# Designing a nanobody against a MoaD/ThiS family protein

Our target is a MoaD/ThiS family protein from Planctomycetales.

Target sequence: MRLSFAGITIVDSVNDPAMATTFQIPKILRQYCQGQWELRLEGATVRDLLVRLNQEHPGLYRCLCDETGAVRRHINLFVNDDFLFNRQGLDTRIEAGDVVSVFQAVSGG

Starting nanobody, numbered sequentially: QVQLVESGGGSVQPGGSLRLSCVVSGYTFNVYSKGWFRQVPGKGLEWVSGISVRSGRTYYADSVKGRFTISQDNAKNTVYLQMNSLKPEDTAMYYCAALSLDYYTYTYTTYWGKGTQVTVSS

In silico complex, binder last:
């Protein structure tokens, strides 16, 4: 972070670009984000990432979420390939370097 | 493809301890996460604890944090749940689960065991 008042410039590493999270996109949905395989999105929770996704790629957002903001029933988001989506739902905290992946459920089990 | 077998359930008095085991077998290459869920009859399924296969990172529901410990032995394909300071509200059927991810298709499958009963009563 750079603070510039009273003629003093302070370099601050707390404004670190590593706060962005990698958001991995399945092939079938890449048409909604110009063919990109991954996006870099900022946020402290999965919900925050989805808000940013809606701002930057609204077509992709509509594929993942319904009009109420809920994730569609056949879609799940995973943080670092962990079985986390039911723990805190969209309020699951994310940290720098985390990877969020979009997966579709396979019926069965 | 993936089979899970739980064991170690039983009856204990409040304050007691039990250790649940879950042996995971079959095609486990794509199993990335394992965990425990529980269900009181007539109620919904409640997540209890999870563990990441590769990193070993552990996660707990607030209701069990500090009392339960999940661990794994990857050489034996086994996940454990050590349950200490058991309370009557911990009474439930406990299910082991495994999460399989397919990065080629971006699909996932959850595999479930048949459950092991834990009963905590005087």
């Amino acid at each position: 972070m750079r603070l510039s008042f009273a003629g003093i410039t302070i370099v601050d590493s707390v404004n670190d670009p590593a706060m962005a999270t990698t958001f991995q996109i399945p092939k079938i949905l890449r048409q909604y984000c110009q063919g990109q395989w991954e996006l870099r999105l900022e946020g402290a929770t999965v919900r925050d990432l989805l808000v940013r996704l809606n701002q930057e790629h609204p077509g992709l957002y509509r594929c993942l979420c319904d009009e109420t903001g809920a994730v569609r029933r056949h879609i799940n988001l995973f943080v670092n390939d962990d079985f986390l989506f039911n723990r805190q739902g969209l309020d699951t905290r994310i940290e720098a370097g985390d990877v969020v992946s979009v997966f579709q459920a396979v019926s069965g089990g | 493809q993936v089979q899970l077998v739980e064991s170690g359930g039983g009856s204990v008095q409040p304050g007691g301890s039990l250790r649940l085991s879950c042996v995971v077998s079959g095609y486990t290459f794509n199993v990335y996460s394992k965990g425990w869920f529980r269900q009181v009859p007539g109620k919904g399924l409640e997540w209890v604890s999870g563990i990441s296969v590769r990193s070993g990172r552990t996660y707990y529901a607030d209701s069990v944090k500090g009392r339960f410990t999940i661990s794994q032995d990857n050489a034996k394909n086994t996940v454990y749940l050590q349950m200490n300071s058991l309370k009557p509200e911990d009474t439930a059927m406990y299910y082991c689960a495994a999460l399989s991810l397919d990065y080629y298709t971006y699909t996932y499958t959850t595999y479930w065991g048949k459950g092991t009963q834990v009963t905590v009563s005087s």

Every structure here is computed, and every verdict on binding is a prediction from a modeled interface, not a measurement.

## S33R+T107W

If S33R+T107W is engineered into this binder, the target is predicted to find it a far looser partner. In the parent sequence, our best design so far, Ser33 of CDR1 sits against target Asp82 and Phe83, hydrogen-bonding to the latter's backbone, while Thr107 of CDR3 touches target Val106. The variant has no reliable pose, perhaps because one of the bulky replacements does not fit. We discard both.

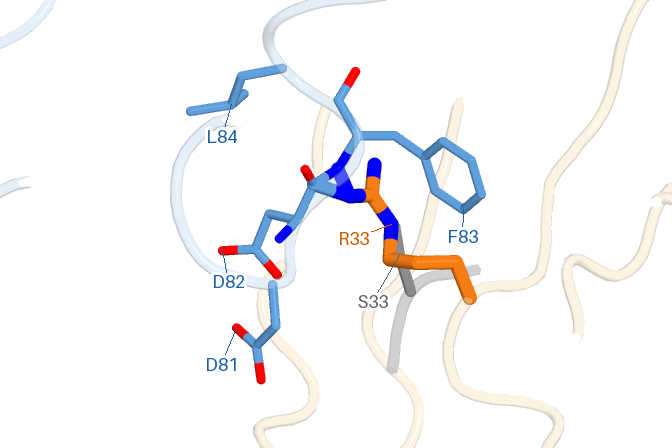
S33R near target Asp82 and Phe83, with the old side chain gray, the new one orange and target residues blue. The close-ups each come from a single predicted structure, whose polar contacts are dashed; the text follows the consensus of the predictions, so the two can differ.

## Y108G+T110G

For Y108G+T110G, the predicted call is much weaker binding. In CDR3, Tyr108 hydrogen-bonds to target Asn76, lies against target Phe78 and Phe103, and pairs backbone to backbone with target Gln104 and Val106. Thr110 touches target Phe83. Glycines remove that packing and probably loosen the loop, and no dependable pose emerges.

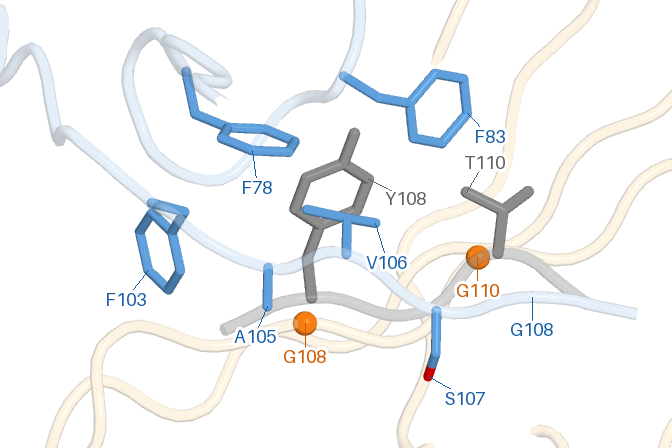
Y108G+T110G beside target Phe78, Phe83 and Phe103.

## Y32I+L101E

Once Y32I+L101E is introduced, the modeled interaction weakens sharply. Tyr32 in CDR1 rests on target Asp81, and Leu101 in CDR3 on target Phe78, Asp81 and Phe103. The variant cannot be placed confidently, but a negative charge between aromatic rings and an aspartate is a plausible culprit.

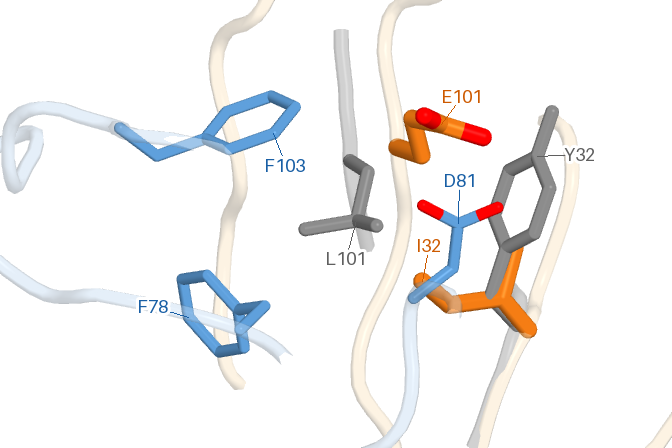
Y32I+L101E laid onto the parent's pose, near target Phe78, Asp81 and Phe103.

## S52L+Y108W

Variant S52L+Y108W shows a loss in predicted affinity. Leucine cannot make the hydrogen bond from Ser52 in CDR2 to target Asp82, and tryptophan lacks the hydroxyl that Tyr108 offers target Asn76. With the pose uncertain, either could be responsible.

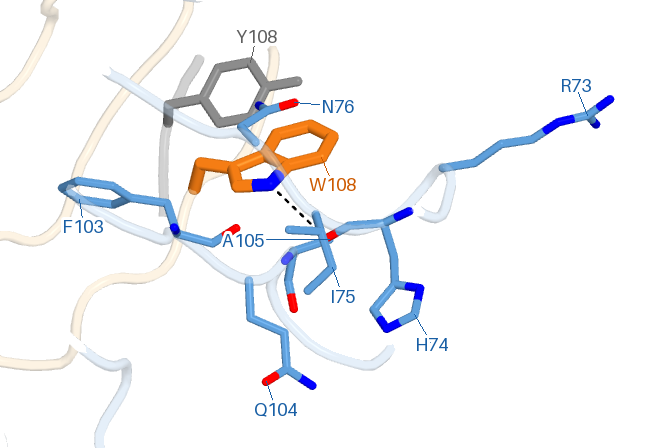
Y108W near target Asn76, Phe103 and Gln104.

## G50T+L99I

Modeling suggests that, upon G50T+L99I, the binder gains affinity. Position 50 in CDR2 has no consistent target contact before or after, and Ile99 in CDR3 meets target Phe78 and Phe83 just as leucine does. The contacts leave the gain unexplained, but this becomes our parent sequence.

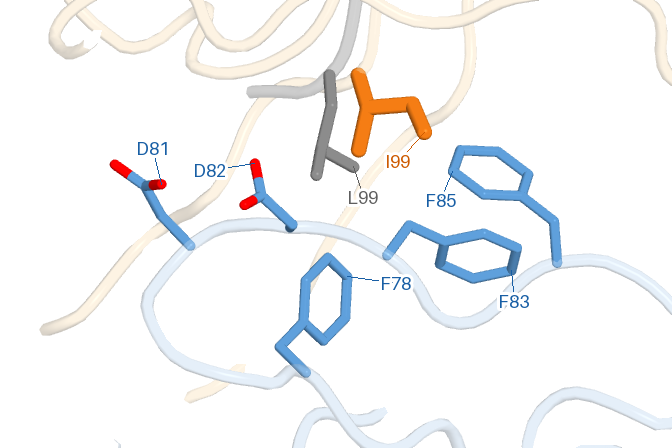
L99I near target Phe78 and Phe83.

## Y59N+Y103F

With Y59N+Y103F, the modeled complex seems more tightly bound. Position 59 in CDR2 gives up its hydrogen bond and packing with target Asp82. In CDR3, the binder's new Phe103 keeps the tyrosine's contact with target Phe103 and adds target Phe78, so a less polar ring may suit this patch.

Neighbors adjust too: Ser52 gains a hydrogen bond to the backbone of target Asp81, while Tyr32 moves from that residue to target Phe78. We keep both mutations.

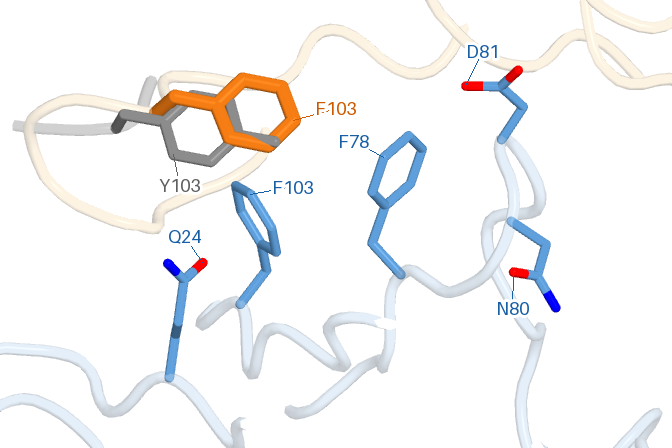
Y103F near target Phe78, Asp81 and Phe103.

## R54H+T107L

If R54H+T107L is engineered in, the target is expected to find an essentially unchanged partner. Arg54 in CDR2 only grazes target Asp81, and histidine makes no lasting contact. Leu107 keeps target Val106 and adds target Gln104, without evident benefit. The parent sequence stays.

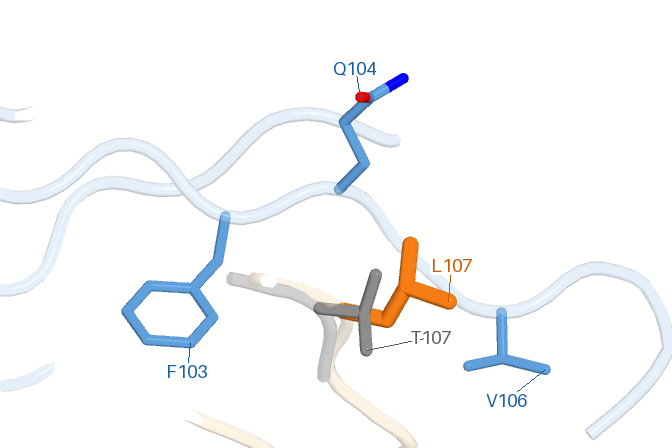
T107L beside target Gln104 and Val106.

## I99F+T109K

For I99F+T109K, the predicted call is improved binding. Ile99 by now contacts target Phe83 and Phe85, and phenylalanine keeps both, perhaps filling the space better. Position 109 in CDR3 shifts from target Gly108 to Val106.

Meanwhile, Ser33 and Thr50 gain hydrogen bonds to target Asp82 as Ser52 loses one, and Arg57 bonds to the backbone of target Asn80. Neither mutation can claim sole credit, and both go forward.

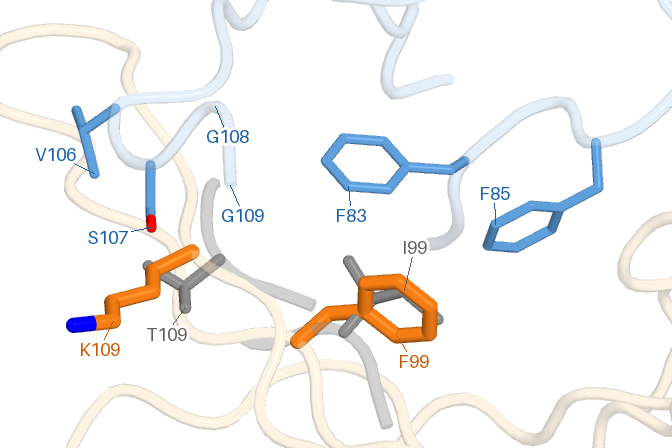
I99F+T109K near target Phe83, Phe85 and Val106.

## S33Y+L101H

Once S33Y+L101H is introduced, the computed interaction weakens greatly, leaving no trustworthy pose. Ser33 hydrogen-bonds to target Asp82, where tyrosine may be too large. Leu101 nestles among target Phe78, Phe83 and Phe103, where histidine may be too polar.

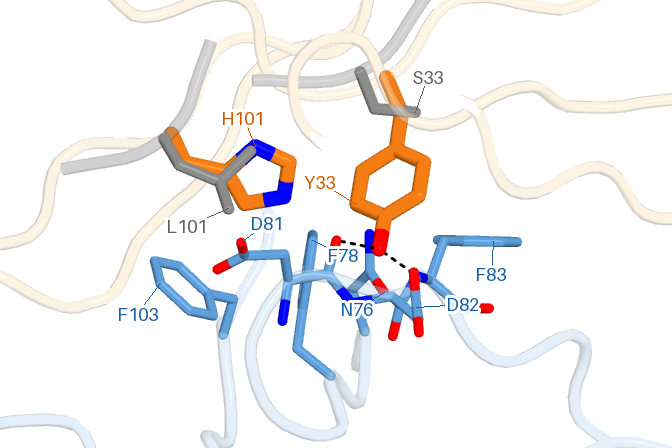
S33Y+L101H near target Phe78, Asp82, Phe83 and Phe103.

## S52K+L101G

Variant S52K+L101G suffers a large loss in predicted affinity. Lysine might seem a match for target Asp81, but it replaces a small serine bonded closely to that residue's backbone. Glycine, meanwhile, strips away Leu101's contact with the target's aromatic rings. Without a settled pose, these explanations remain tentative.

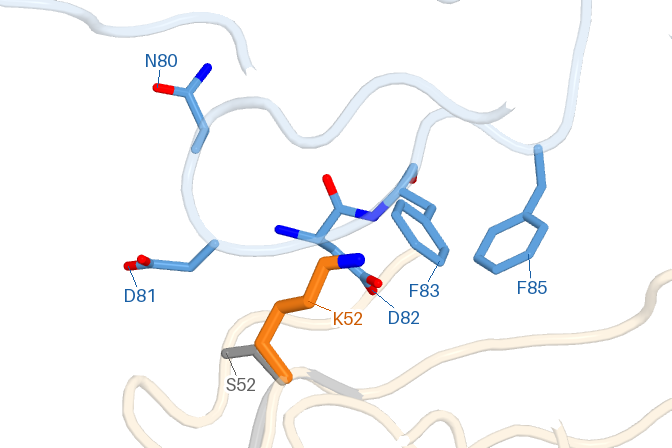
S52K laid onto the parent's pose, near target Asp81 and Asp82.

## S52T+Y108F

Modeling suggests that, upon S52T+Y108F, the binder loses much of its affinity. These are conservative changes, yet Thr52 lets go of target Asp81, and both Ser33 and Thr50 lose their hydrogen bonds to target Asp82. Phe108 keeps the backbone pairing but trades target Phe83 for His74 and Ile75. Even small changes appear able to unsettle the polar network.

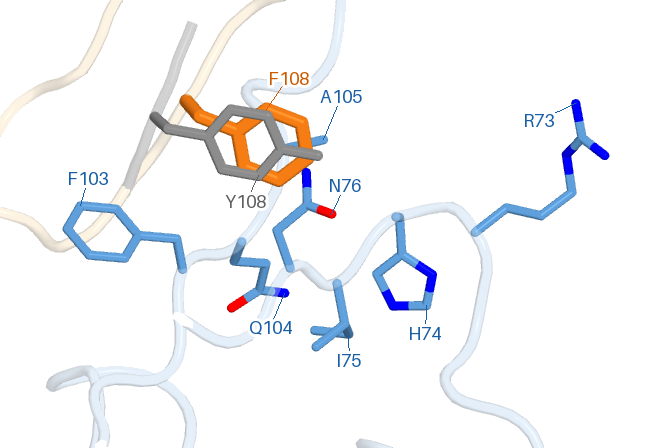
Y108F near target His74, Ile75, Asn76 and Phe103.

## S33I+K109H

With S33I+K109H, the modeled complex seems more tightly bound. Position 33 exchanges its hydrogen bond to target Asp82 for packing against target Phe78, Asp82 and Phe83. His109 merely brushes target Val106, which lysine contacts more fully. The added hydrophobic packing is the likelier explanation, though it is not tested alone. This pair joins the parent sequence.

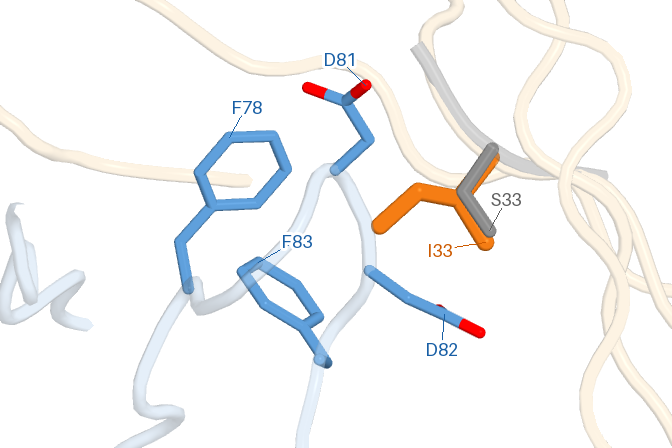
S33I beside target Phe78, Asp82 and Phe83.

## T50A+Y106F

If T50A+Y106F is engineered in, the target is predicted to find it about as tight a partner as before. Ala50 still touches target Phe85, but the hydrogen bonds from positions 50 and 59 to target Asp82 disappear. In CDR3, Phe106 loses tyrosine's bond to target Gln24, keeping its packing on target Pro26 and Phe103 and its backbone bond to target Gln104. The lost bonds seem dispensable, or are offset as Ile33 reaches target Phe85. We retain the parent sequence.

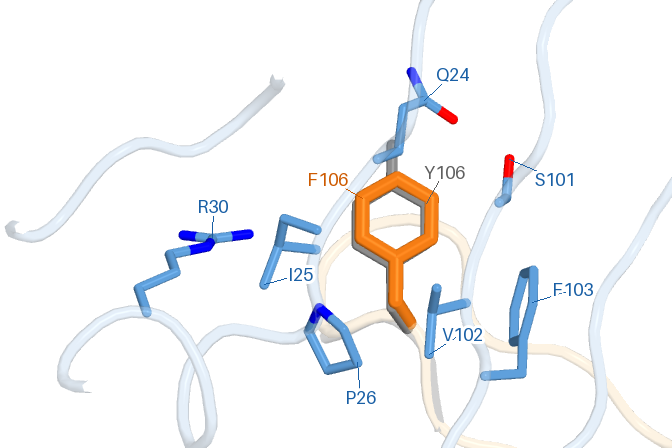
Y106F near target Gln24, Pro26 and Phe103.

## I33F+F103I

For I33F+F103I, the predicted call is substantially weakened binding. Phe33 keeps isoleucine's contacts and adds target Asp81, but Ile103 loses hold of target Phe78 and Phe103. The hydrogen bonds from Thr50 and Ser52 also go. Crowding at 33, a gap at 103, or both could account for this.

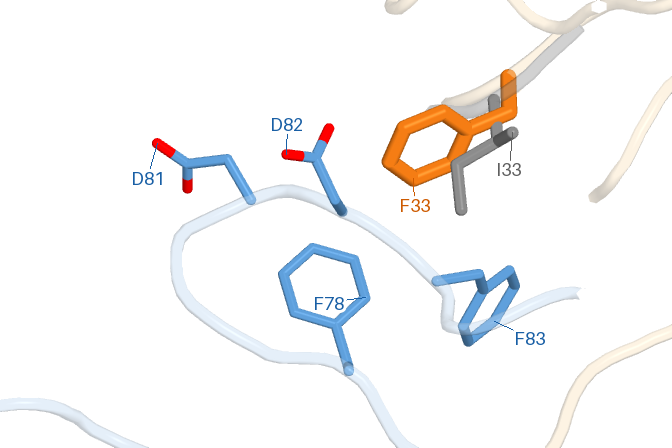
I33F beside target Phe78, Asp81, Asp82 and Phe83.

## F103V+Y108F

Once F103V+Y108F is introduced, the modeled interaction weakens markedly. Val103 loses target Phe78 and scarcely reaches target Phe103, probably because it is too short. Phe108 preserves its packing and backbone pairing but cannot make tyrosine's hydrogen bond to target Asn76.

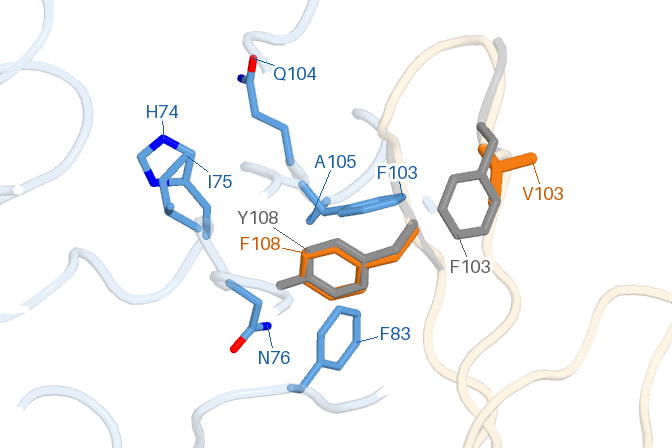
F103V+Y108F near target Asn76, Phe83 and Phe103.

## F99D+F103Y

Variant F99D+F103Y shows a steep loss in predicted affinity and no convincing pose. Aspartate replaces a ring lying against target Phe83 and Phe85, likely an unwelcome place for a charge. Tyrosine at 103 is compatible with a modeled complex in the starting design, so suspicion falls mainly on Asp99.

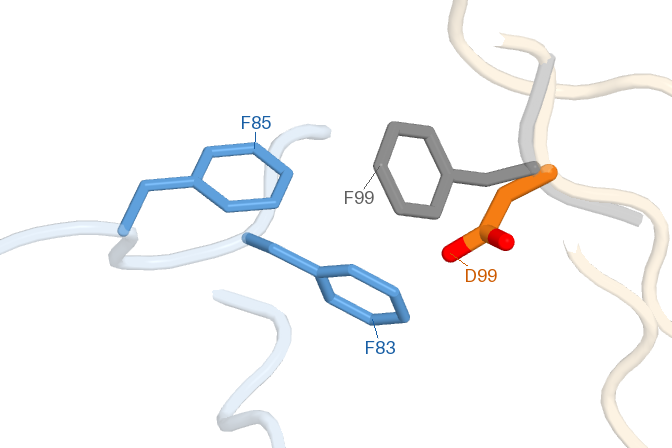
F99D laid onto the parent's pose, beside target Phe83 and Phe85.

## F103I+Y106I

Modeling suggests that, upon F103I+Y106I, the binder loses a great deal of affinity. Ile103 again falls away from the target's rings. Ile106 keeps its backbone bond and its contacts with target Pro26 and Phe103, but loses target Gln24 and Ser101. Arg57's bond to target Asn80 goes as well. Shorter, branched side chains seem unable to cover the same surface.

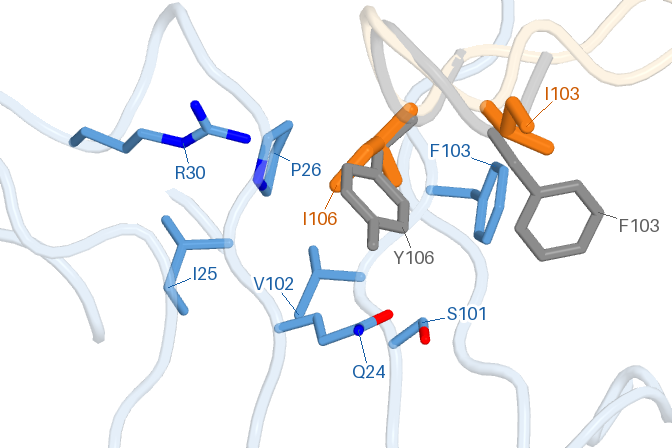
F103I+Y106I near target Gln24, Pro26, Ser101 and Phe103.

## What this target wants from a binder

Our best design carries S33I+G50T+Y59N+L99F+Y103F+T109H. It has a confidently modeled interface and is predicted to bind far better than the starting nanobody.

Final sequence: QVQLVESGGGSVQPGGSLRLSCVVSGYTFNVYIKGWFRQVPGKGLEWVSTISVRSGRTNYADSVKGRFTISQDNAKNTVYLQMNSLKPEDTAMYYCAAFSLDFYTYTYHTYWGKGTQVTVSS

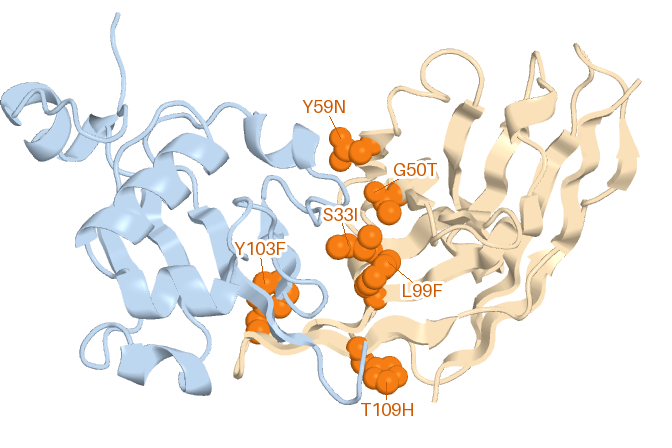
The final complex, with the target pale blue, the binder pale orange and side chains that differ from the start as orange spheres.

Because the mutations come in pairs, preferences at single positions are inferences. The predictions favor hydrophobic coverage of target Phe78, Phe83, Phe85 and Phe103, supplied by the binder's Ile33, Phe99, Leu101 and Phe103, with framework Phe37 and Trp47 against target Phe85.

They also favor keeping the binder's Tyr108 and a ring at 106, either tyrosine or phenylalanine, where CDR3 pairs with the backbone of target Gln104 and Val106. Facing target Asp81 and Asp82, they favor small polar CDR2 residues, particularly Ser52, since every variant replacing it fares worse.

The predictions argue against charge at binder positions 99 and 101, histidine or glycine at 101, arginine or aromatic rings at 33, and isoleucine or valine in place of the ring at 103.